# A nanobody on the PTS sugar transporter of Cutibacterium granulosum

The target is a PTS sugar transporter from *Cutibacterium granulosum*; the chain shown may be a single domain of it.

Target sequence: MTRPEQVLAAIGGMDNVISIEPCVTRLRCQLREPDQVDRAALRDLGVHGVTVQGDSVQIIVGPDADLLASDIDDLWGGQ

Starting nanobody: EVQLQASGGGLVQAGGSLRLSCAASRSISSFKGMGWYRQAPGKQRELVASIKNDGKINYPDSVKGRFAISRDNAENTVYLQMNSLKPEDTAVYYCNTLESNRRNFWGQGTQVTVSS

The two are predicted to dock like this:
């Protein structure tokens, strides 16, 4: 699996995502069920931090956050 | 804010057909695509059809050849034609879209029940 596929799986898959917005080094996610976030999987992928506040989840992914968000968008609707 | 209204579900005998409709509250030409998912009790929600802005259509093997997605931009509506229905197609069907601002919108589900 590619890194975008692995990050998407770690936040519960596309059906769990309300939105993902990149901001500098972070992915700012709104999720249906934030309890589905797999922090251990994200840590294994090398993310620098995860913050959960209600439905809002922020993931510090590094300087390629814009590219990662775009690659995750491309996974919508299957291949 | 996008509102999606799915309709057309019901009870049908195996081998029968249904057509689902998903009406959007704004022009569907502005979306990156529209799709249909289904969820049976105790199962994960799974994709059954998608149509992207560029016209690319995707089906999983479980429904390919039996289901057809189409869109009508003038009516802001996406359809799912379901033919040769099987009991394993029984599920709640949801329509969904990805807007250009990376927002996923989900409609209310419509129940499809296929009896043998």
């Amino acid at each position: 699996m590619t890194r975008p596929e692995q990050v998407l799986a770690a936040i519960g898959g596309m059906d769990n995502v309300i939105s993902i917005e990149p901001c500098v080094t972070r992915l700012r996610c709104q999720l249906r069920e934030p309890d589905q976030v797999d922090r251990a999987a994200l840590r294994d992928l090398g993310v620098h931090g995860v913050t959960v506040q209600g439905d809002s989840v922020q993931i510090i992914v590094g300087p390629d956050a814009d590219l990662l968000a775009s690659d995750i968008d491309d996974l919508w609707g299957g291949q | 804010e996008v509102q999606l209204q799915a309709s057309g579900g019901g009870l049908v005998q195996a081998g029968g057909s249904l057509r689902l409709s998903c009406a959007a509250s704004r022009s569907i030409s502005s979306f990156k695509g529209m799709g249909w998912y289904r969820q049976a009790p105790g199962k994960q929600r799974e994709l059954v059809a998608s149509i992207k802005n560029d016209g690319k259509i995707n089906y999983p093997d479980s429904v390919k050849g039996r289901f057809a997605i189409s869109r009508d931009n003038a009516e802001n509506t996406v359809y799912l034609q379901m033919n040769s229905l099987k009991p394993e197609d029984t599920a709640v069907y949801y329509c969904n879209t990805l807007e250009s601002n990376r927002r996923n919108f989900w409609g209310q589900g419509t129940q499809v029940t296929v009896s043998s």

Nobody has measured binding here: the structures and the effects of every mutation alike are computed by a structure prediction model. Residues are numbered sequentially along each chain.

## CDR3 and CDR1 beside the target's strand and Asp73

The first mutant carried Arg103→Phe in CDR3. In the starting design, which served as the parent, Arg103 only grazed Ile18 and Ser19 on a strand of the target. The change seemed to hurt predicted binding, and the parent was kept. The model did not settle on a placement for Phe103, so its new contacts are unknown. Phenylalanine gives up arginine's positive charge, but the original contact was too slight for that to explain the loss firmly.

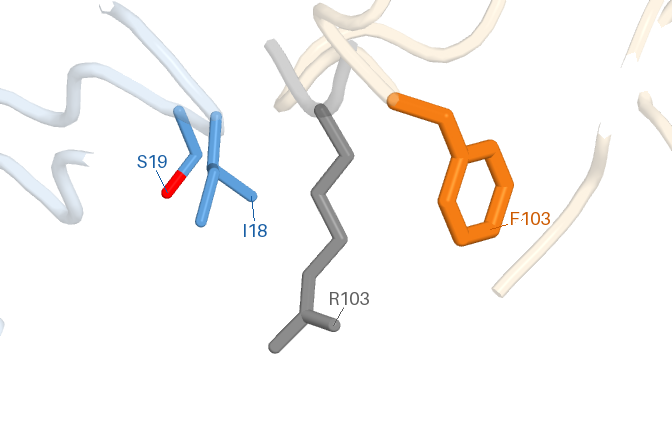
Close-up of Arg103→Phe, with the old side chain in gray, the new one in orange and target residues Ile18 and Ser19 in blue. Dashes in these pictures mark polar contacts in a single prediction; some don't hold up in repeat predictions, and the text doesn't count them.

Next came Lys32→Arg in CDR1. Lys32 formed a salt bridge with Asp73, on a helix of the target. If this mutation were made, predicted binding would probably be compromised, so Lys32 stayed. No reliable position emerged for Arg32. Both side chains are positively charged, so charge alone cannot account for the result; arginine's larger, differently shaped head group may have suited the site less well.

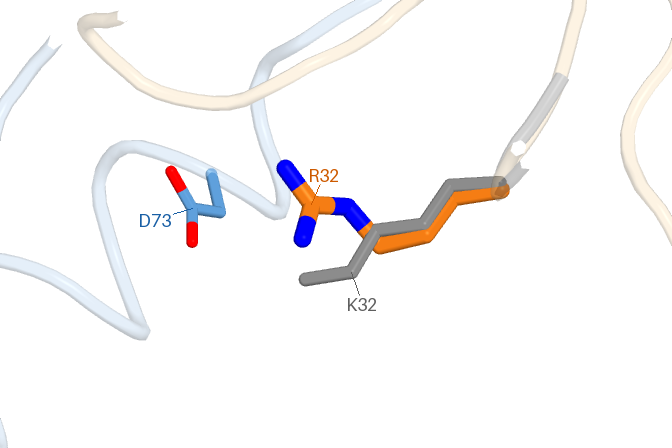
Close-up of Lys32→Arg, the mutant laid onto the earlier design's pose, with target residue Asp73.

The following mutant combined Phe31→Leu and Met34→Ile in CDR1 with Asn53→Ser in CDR2. In the parent, Phe31 and Asn53 had no lasting contact with the target, while Met34 lightly touched target Trp76. Of the two, the parent was the better predicted binder, and none of the three mutations was carried forward. The mutant's interface was not resolved with confidence. With three changes made at once and so little contact to begin with, the loss can't be assigned to any of them.

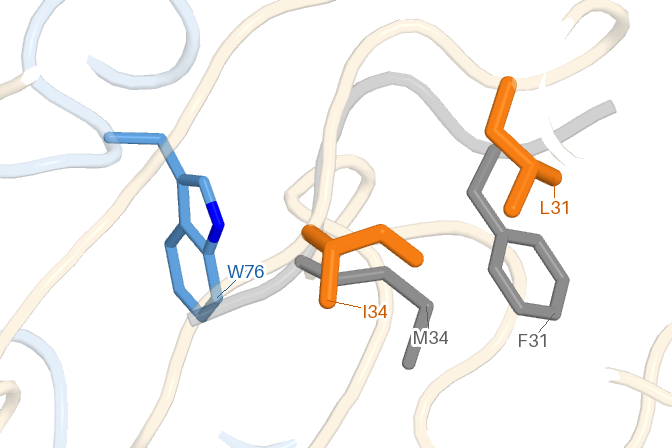
Close-up of Met34→Ile and Phe31→Leu, with target residue Trp76.

## CDR2 along the target's Trp76–Gly77 loop

Lys52→Leu altered a CDR2 residue whose side chain hydrogen-bonded to the backbone of target Trp76 and also packed against that residue. The mutation seemed to hurt predicted binding, and Lys52 was retained. Where Leu52 would sit remained uncertain. Leucine can offer greasy contact but no side-chain hydrogen bond, so losing that polar link is a likely reason.

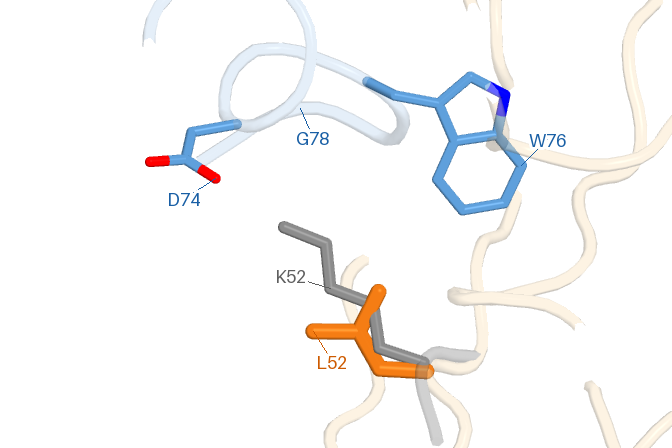
Close-up of Lys52→Leu, the mutant laid onto the earlier design's pose, with target residues Asp74, Trp76 and Gly78.

Ser50→Leu was also in CDR2. The Ser50 side chain hydrogen-bonded to the backbone of target Gly77 and rested against it. With leucine there, predicted binding would probably be compromised, and the parent again stood. The model gave no dependable view of Leu50. Leucine is bulkier than serine and cannot make the hydrogen bond, and either difference could have contributed.

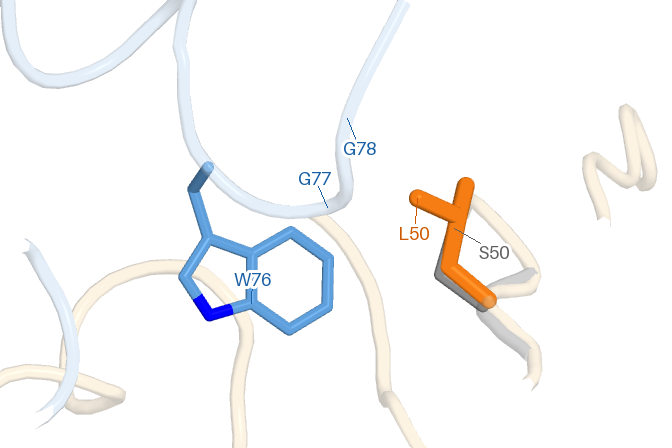
Close-up of Ser50→Leu, the mutant laid onto the earlier design's pose, with target residues Trp76, Gly77 and Gly78.

## CDR3 between the target's Val17–Ile18 stretch and Trp76

Asn104→Ser changed a busy CDR3 position. The Asn104 side chain hydrogen-bonded to the backbone of target Val17 and to Trp76, and it packed on Ile18, while the residue's own backbone paired with that of Ile18. Between parent and mutant, the better predicted binder was the parent, so Asn104 remained. The contacts of Ser104 could not be read with confidence. Serine is polar but smaller, and it probably reached less of this surface.

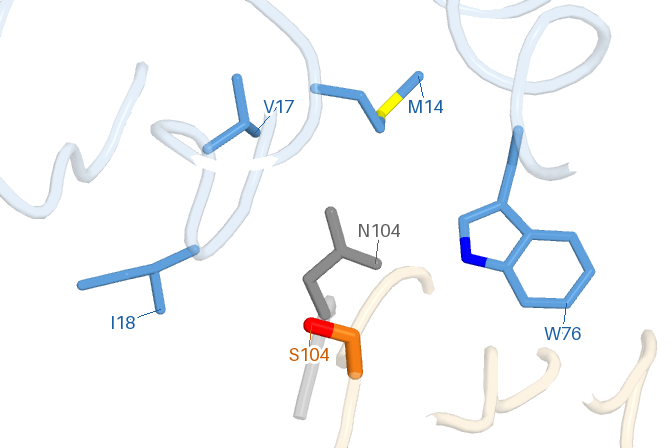
Close-up of Asn104→Ser, with target residues Met14, Val17, Ile18 and Trp76.

Another triple mutant joined Phe31→Leu in CDR1, Asn53→Thr in CDR2 and Glu99→Asp in CDR3. None of the original residues held a steady contact with the target. Together the changes seemed to help predicted binding, and all three were carried into a new parent. The new side chains made no steady contact either, though the unchanged Lys52 gained a hydrogen bond to the backbone of target Asp74. The contacts do not show which mutation mattered.

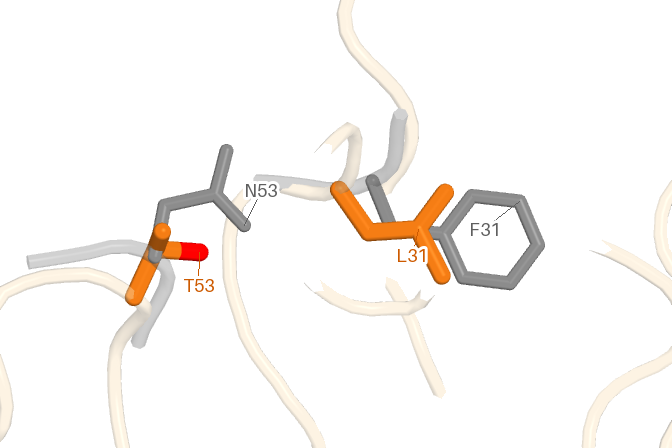
Close-up of Phe31→Leu and Asn53→Thr, with no target residue close enough to be drawn.

On that parent, Asn96→Met was made in CDR3. The Asn96 side chain hydrogen-bonded to target Trp76 and packed against it. If methionine took its place, predicted binding would probably be badly compromised, and Asn96 was kept. The modelled position of Met96 was not trustworthy. Methionine could still offer nonpolar contact but not asparagine's hydrogen bond, which suggests that the polar link to Trp76 matters.

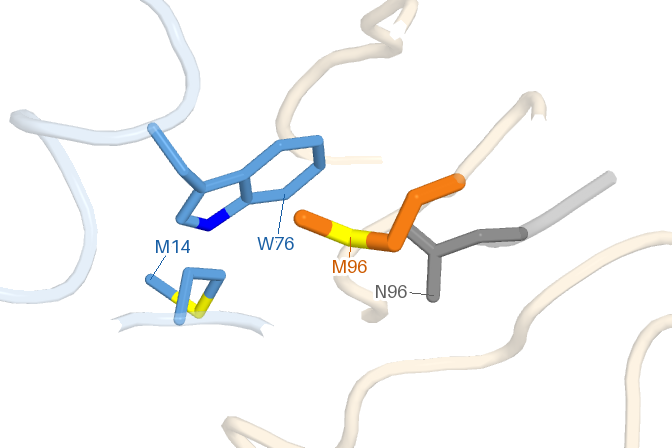
Close-up of Asn96→Met, with target residues Met14 and Trp76.

The next mutant paired Asn104→Tyr in CDR3 with Ser29→Asp in CDR1 and Thr53→Asn in CDR2, the last restoring the starting residue. Ser29 and Thr53 had no steady target contact; Asn104 still hydrogen-bonded to Val17's backbone and to Trp76, with its own backbone paired to Ile18. The parent was the better predicted binder of the two, so nothing was carried forward. Tyr104 kept the backbone pairing and packed on target Met14, Val17, Ile18, Ser19 and Trp76, while Asp29 and Asn53 touched nothing steadily. The contacts alone do not explain the loss.

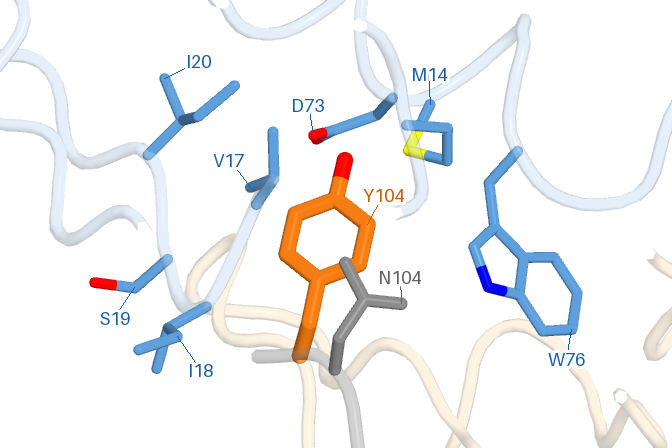
Close-up of Asn104→Tyr, with target residues Met14, Val17, Ile18, Ser19, Ile20, Asp73 and Trp76.

Lys56→Arg changed a CDR2 residue with no steady target contact. It seemed to do essentially nothing to predicted binding, and the parent was left as it was. Arg56 made no steady contact either. Nearby, Lys52 exchanged its hydrogen bond to the backbone of Asp74 for one to the backbone of Gly78. Keeping the positive charge at a position away from the main contacts plausibly explains the small effect.

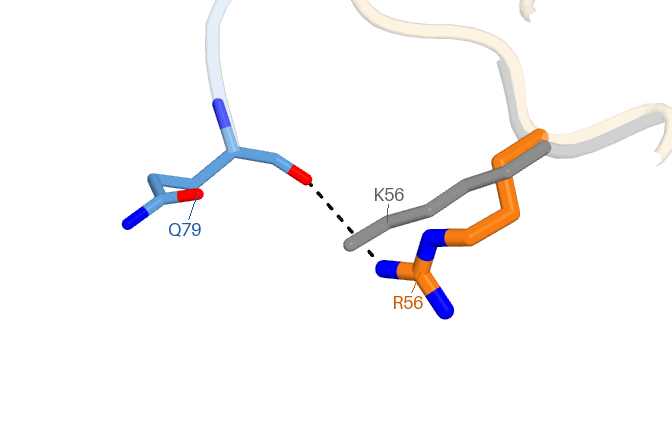
Close-up of Lys56→Arg, with target residue Gln79.

Asn104→Tyr was then made alone, on the parent with Leu31, Thr53 and Asp99. It replaced the same Asn104 side-chain hydrogen bonds to Val17's backbone and to Trp76. With this single mutation, predicted binding would probably be greatly improved, and Tyr104 joined the parent. Its side chain packed on target Met14, Val17 and Trp76, and the backbone pairing with Ile18 persisted. The binder's Tyr37 and Trp106 now also packed on Met14, and Lys52 bonded to Gly78's backbone instead of Asp74's. The large aromatic ring probably more than repaid the lost polar contacts. Since it did well alone, Asp29, Asn53 or both likely held back the earlier combination.

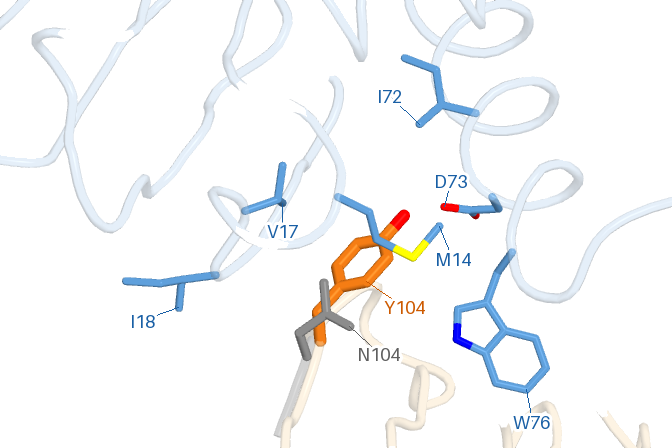
Close-up of Asn104→Tyr made alone, with target residues Met14, Val17, Ile18, Ile72, Asp73 and Trp76.

## CDR1 and CDR3 around Trp76 and Asp73

Gly35→Ser altered a CDR1 residue that just grazed target Trp76. Of parent and mutant, the parent was by far the better predicted binder, and Gly35 stayed. Ser35 did pack on Trp76, and Tyr104 added contacts with Ile18 and Ser19, but Tyr37 and Trp106 both lost Met14. Even serine's small side chain may have been too much here, shifting the binder at the expense of those aromatic contacts.

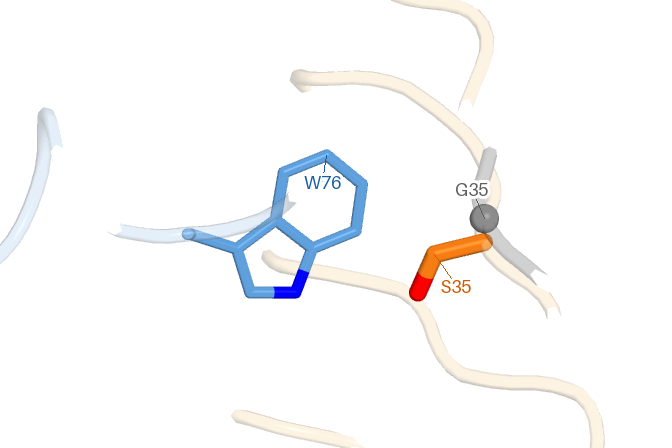
Close-up of Gly35→Ser, with target residue Trp76.

A CDR3 triple mutant brought together Ser100→Pro, Arg102→Met and Tyr104→Ser. Ser100 had no steady contact. Arg102 formed a salt bridge with target Asp73, packed on Ile20, Pro22 and Asp73, and paired its backbone with Ile20; Tyr104 packed on Met14, Val17 and Trp76. The combination seemed to hurt predicted binding severely, and the parent was kept. No clear interface was modelled. Losing both arginine's charge and tyrosine's ring is a plausible cause, but the shares cannot be separated.

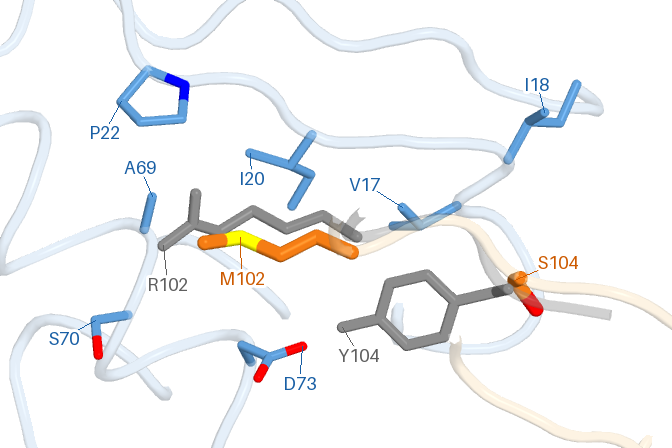
Close-up of Arg102→Met and Tyr104→Ser, with target residues Val17, Ile18, Ile20, Pro22, Ala69, Ser70 and Asp73.

Another mutant held Gly33→Asn in CDR1 with Leu98→Gly and Arg102→Ala in CDR3. Gly33 lightly touched target Trp76, Leu98 packed on Asp73 and Trp76, and Arg102 had the contacts just described. With all three in place, predicted binding would probably be severely compromised, so none was adopted. The new residues could not be placed reliably. Two substantial side chains were cut back at once, which likely cost packing and charge, though no single change can be blamed.

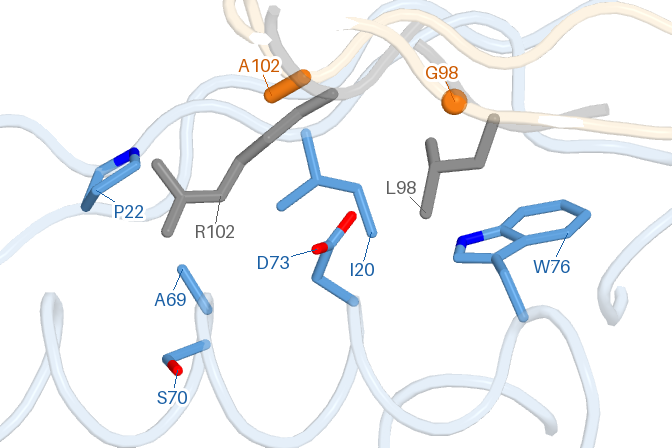
Close-up of Arg102→Ala and Leu98→Gly, with target residues Ile20, Pro22, Ala69, Ser70, Asp73 and Trp76.

Asn58→His in CDR2 was then joined with Arg102→Lys and Tyr104→Ile in CDR3. The Asn58 side chain hydrogen-bonded to the backbone of target Gly77 and packed on Gly78; Arg102 and Tyr104 held their places against Asp73 and Trp76. The parent was much the better predicted binder, and it went forward unchanged. The mutant's contacts were left unresolved. Lys102 kept the positive charge, so loss of charge there cannot be the explanation; losing the aromatic ring at 104 may have contributed.

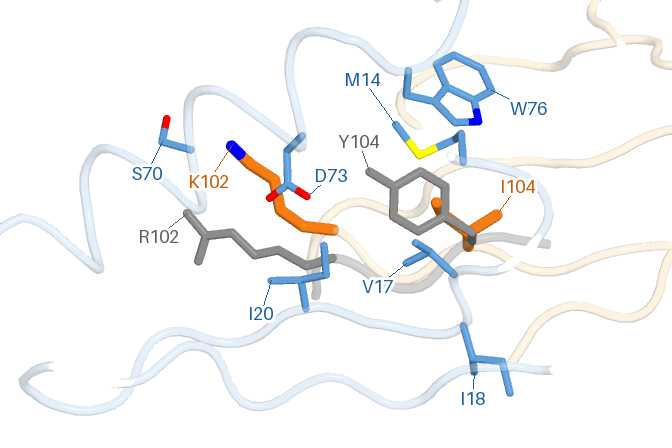
Close-up of Tyr104→Ile and Arg102→Lys, with target residues Met14, Val17, Ile18, Ile20, Ser70, Asp73 and Trp76.

Met34→Ile returned in CDR1, this time alone. Met34 only skimmed target Trp76. The change seemed to help predicted binding, and Ile34 was carried forward. It touched Trp76 just as lightly as methionine had, so the contacts do not account for the gain.

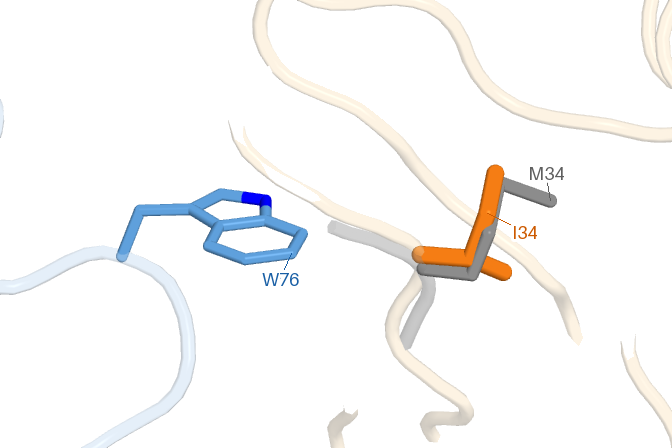
Close-up of Met34→Ile made alone, with target residue Trp76.

That mutant was the best design overall, predicted to bind far better than the start. It carries Phe31→Leu, Met34→Ile, Asn53→Thr, Glu99→Asp and Asn104→Tyr.

Final nanobody: EVQLQASGGGLVQAGGSLRLSCAASRSISSLKGIGWYRQAPGKQRELVASIKTDGKINYPDSVKGRFAISRDNAENTVYLQMNSLKPEDTAVYYCNTLDSNRRYFWGQGTQVTVSS

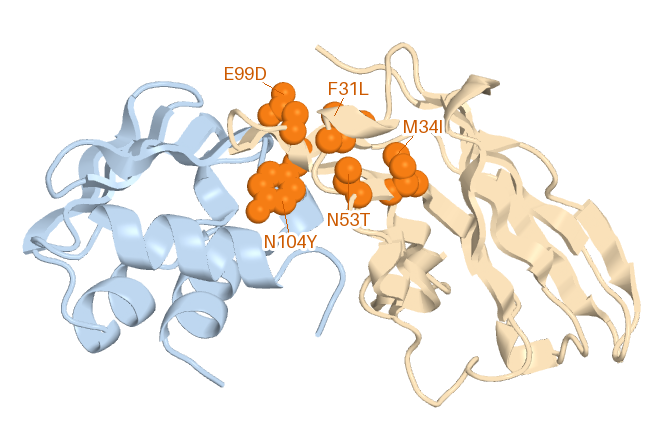
The whole final complex, with the target in pale blue, the binder in pale orange and the side chains that differ from the start as orange spheres.

## What this target wants from a binder

The predictions favor a large aromatic side chain at position 104, against target Met14, Val17 and Trp76. Tyrosine outperformed asparagine when tested alone, and serine fell below asparagine. Isoleucine was tried only in combination, so its own effect is unknown.

Around the target's Trp76–Gly77 loop, they favor side chains that can hydrogen-bond: Asn96, Ser50 and Lys52. The nonpolar replacements tried there all lowered predicted binding. Asn58 makes a similar contact, but its importance was never isolated.

Near the acidic Asp73 and Asp74, lysine is favored at position 32, where its salt bridge shifts from Asp73 in the start to Asp74 in the final model. Arginine was a poorer substitute despite its matching charge. Arg102 and Leu98 look worth keeping for their contacts with Asp73, though both were changed only alongside other residues.

Position 35 is best left as glycine, since even serine was costly. Residues with little direct contact still deserve care: Arg103→Phe hurt, Lys56→Arg was neutral, and Met34→Ile helped when made alone on the later parent, though it had been part of a losing combination earlier.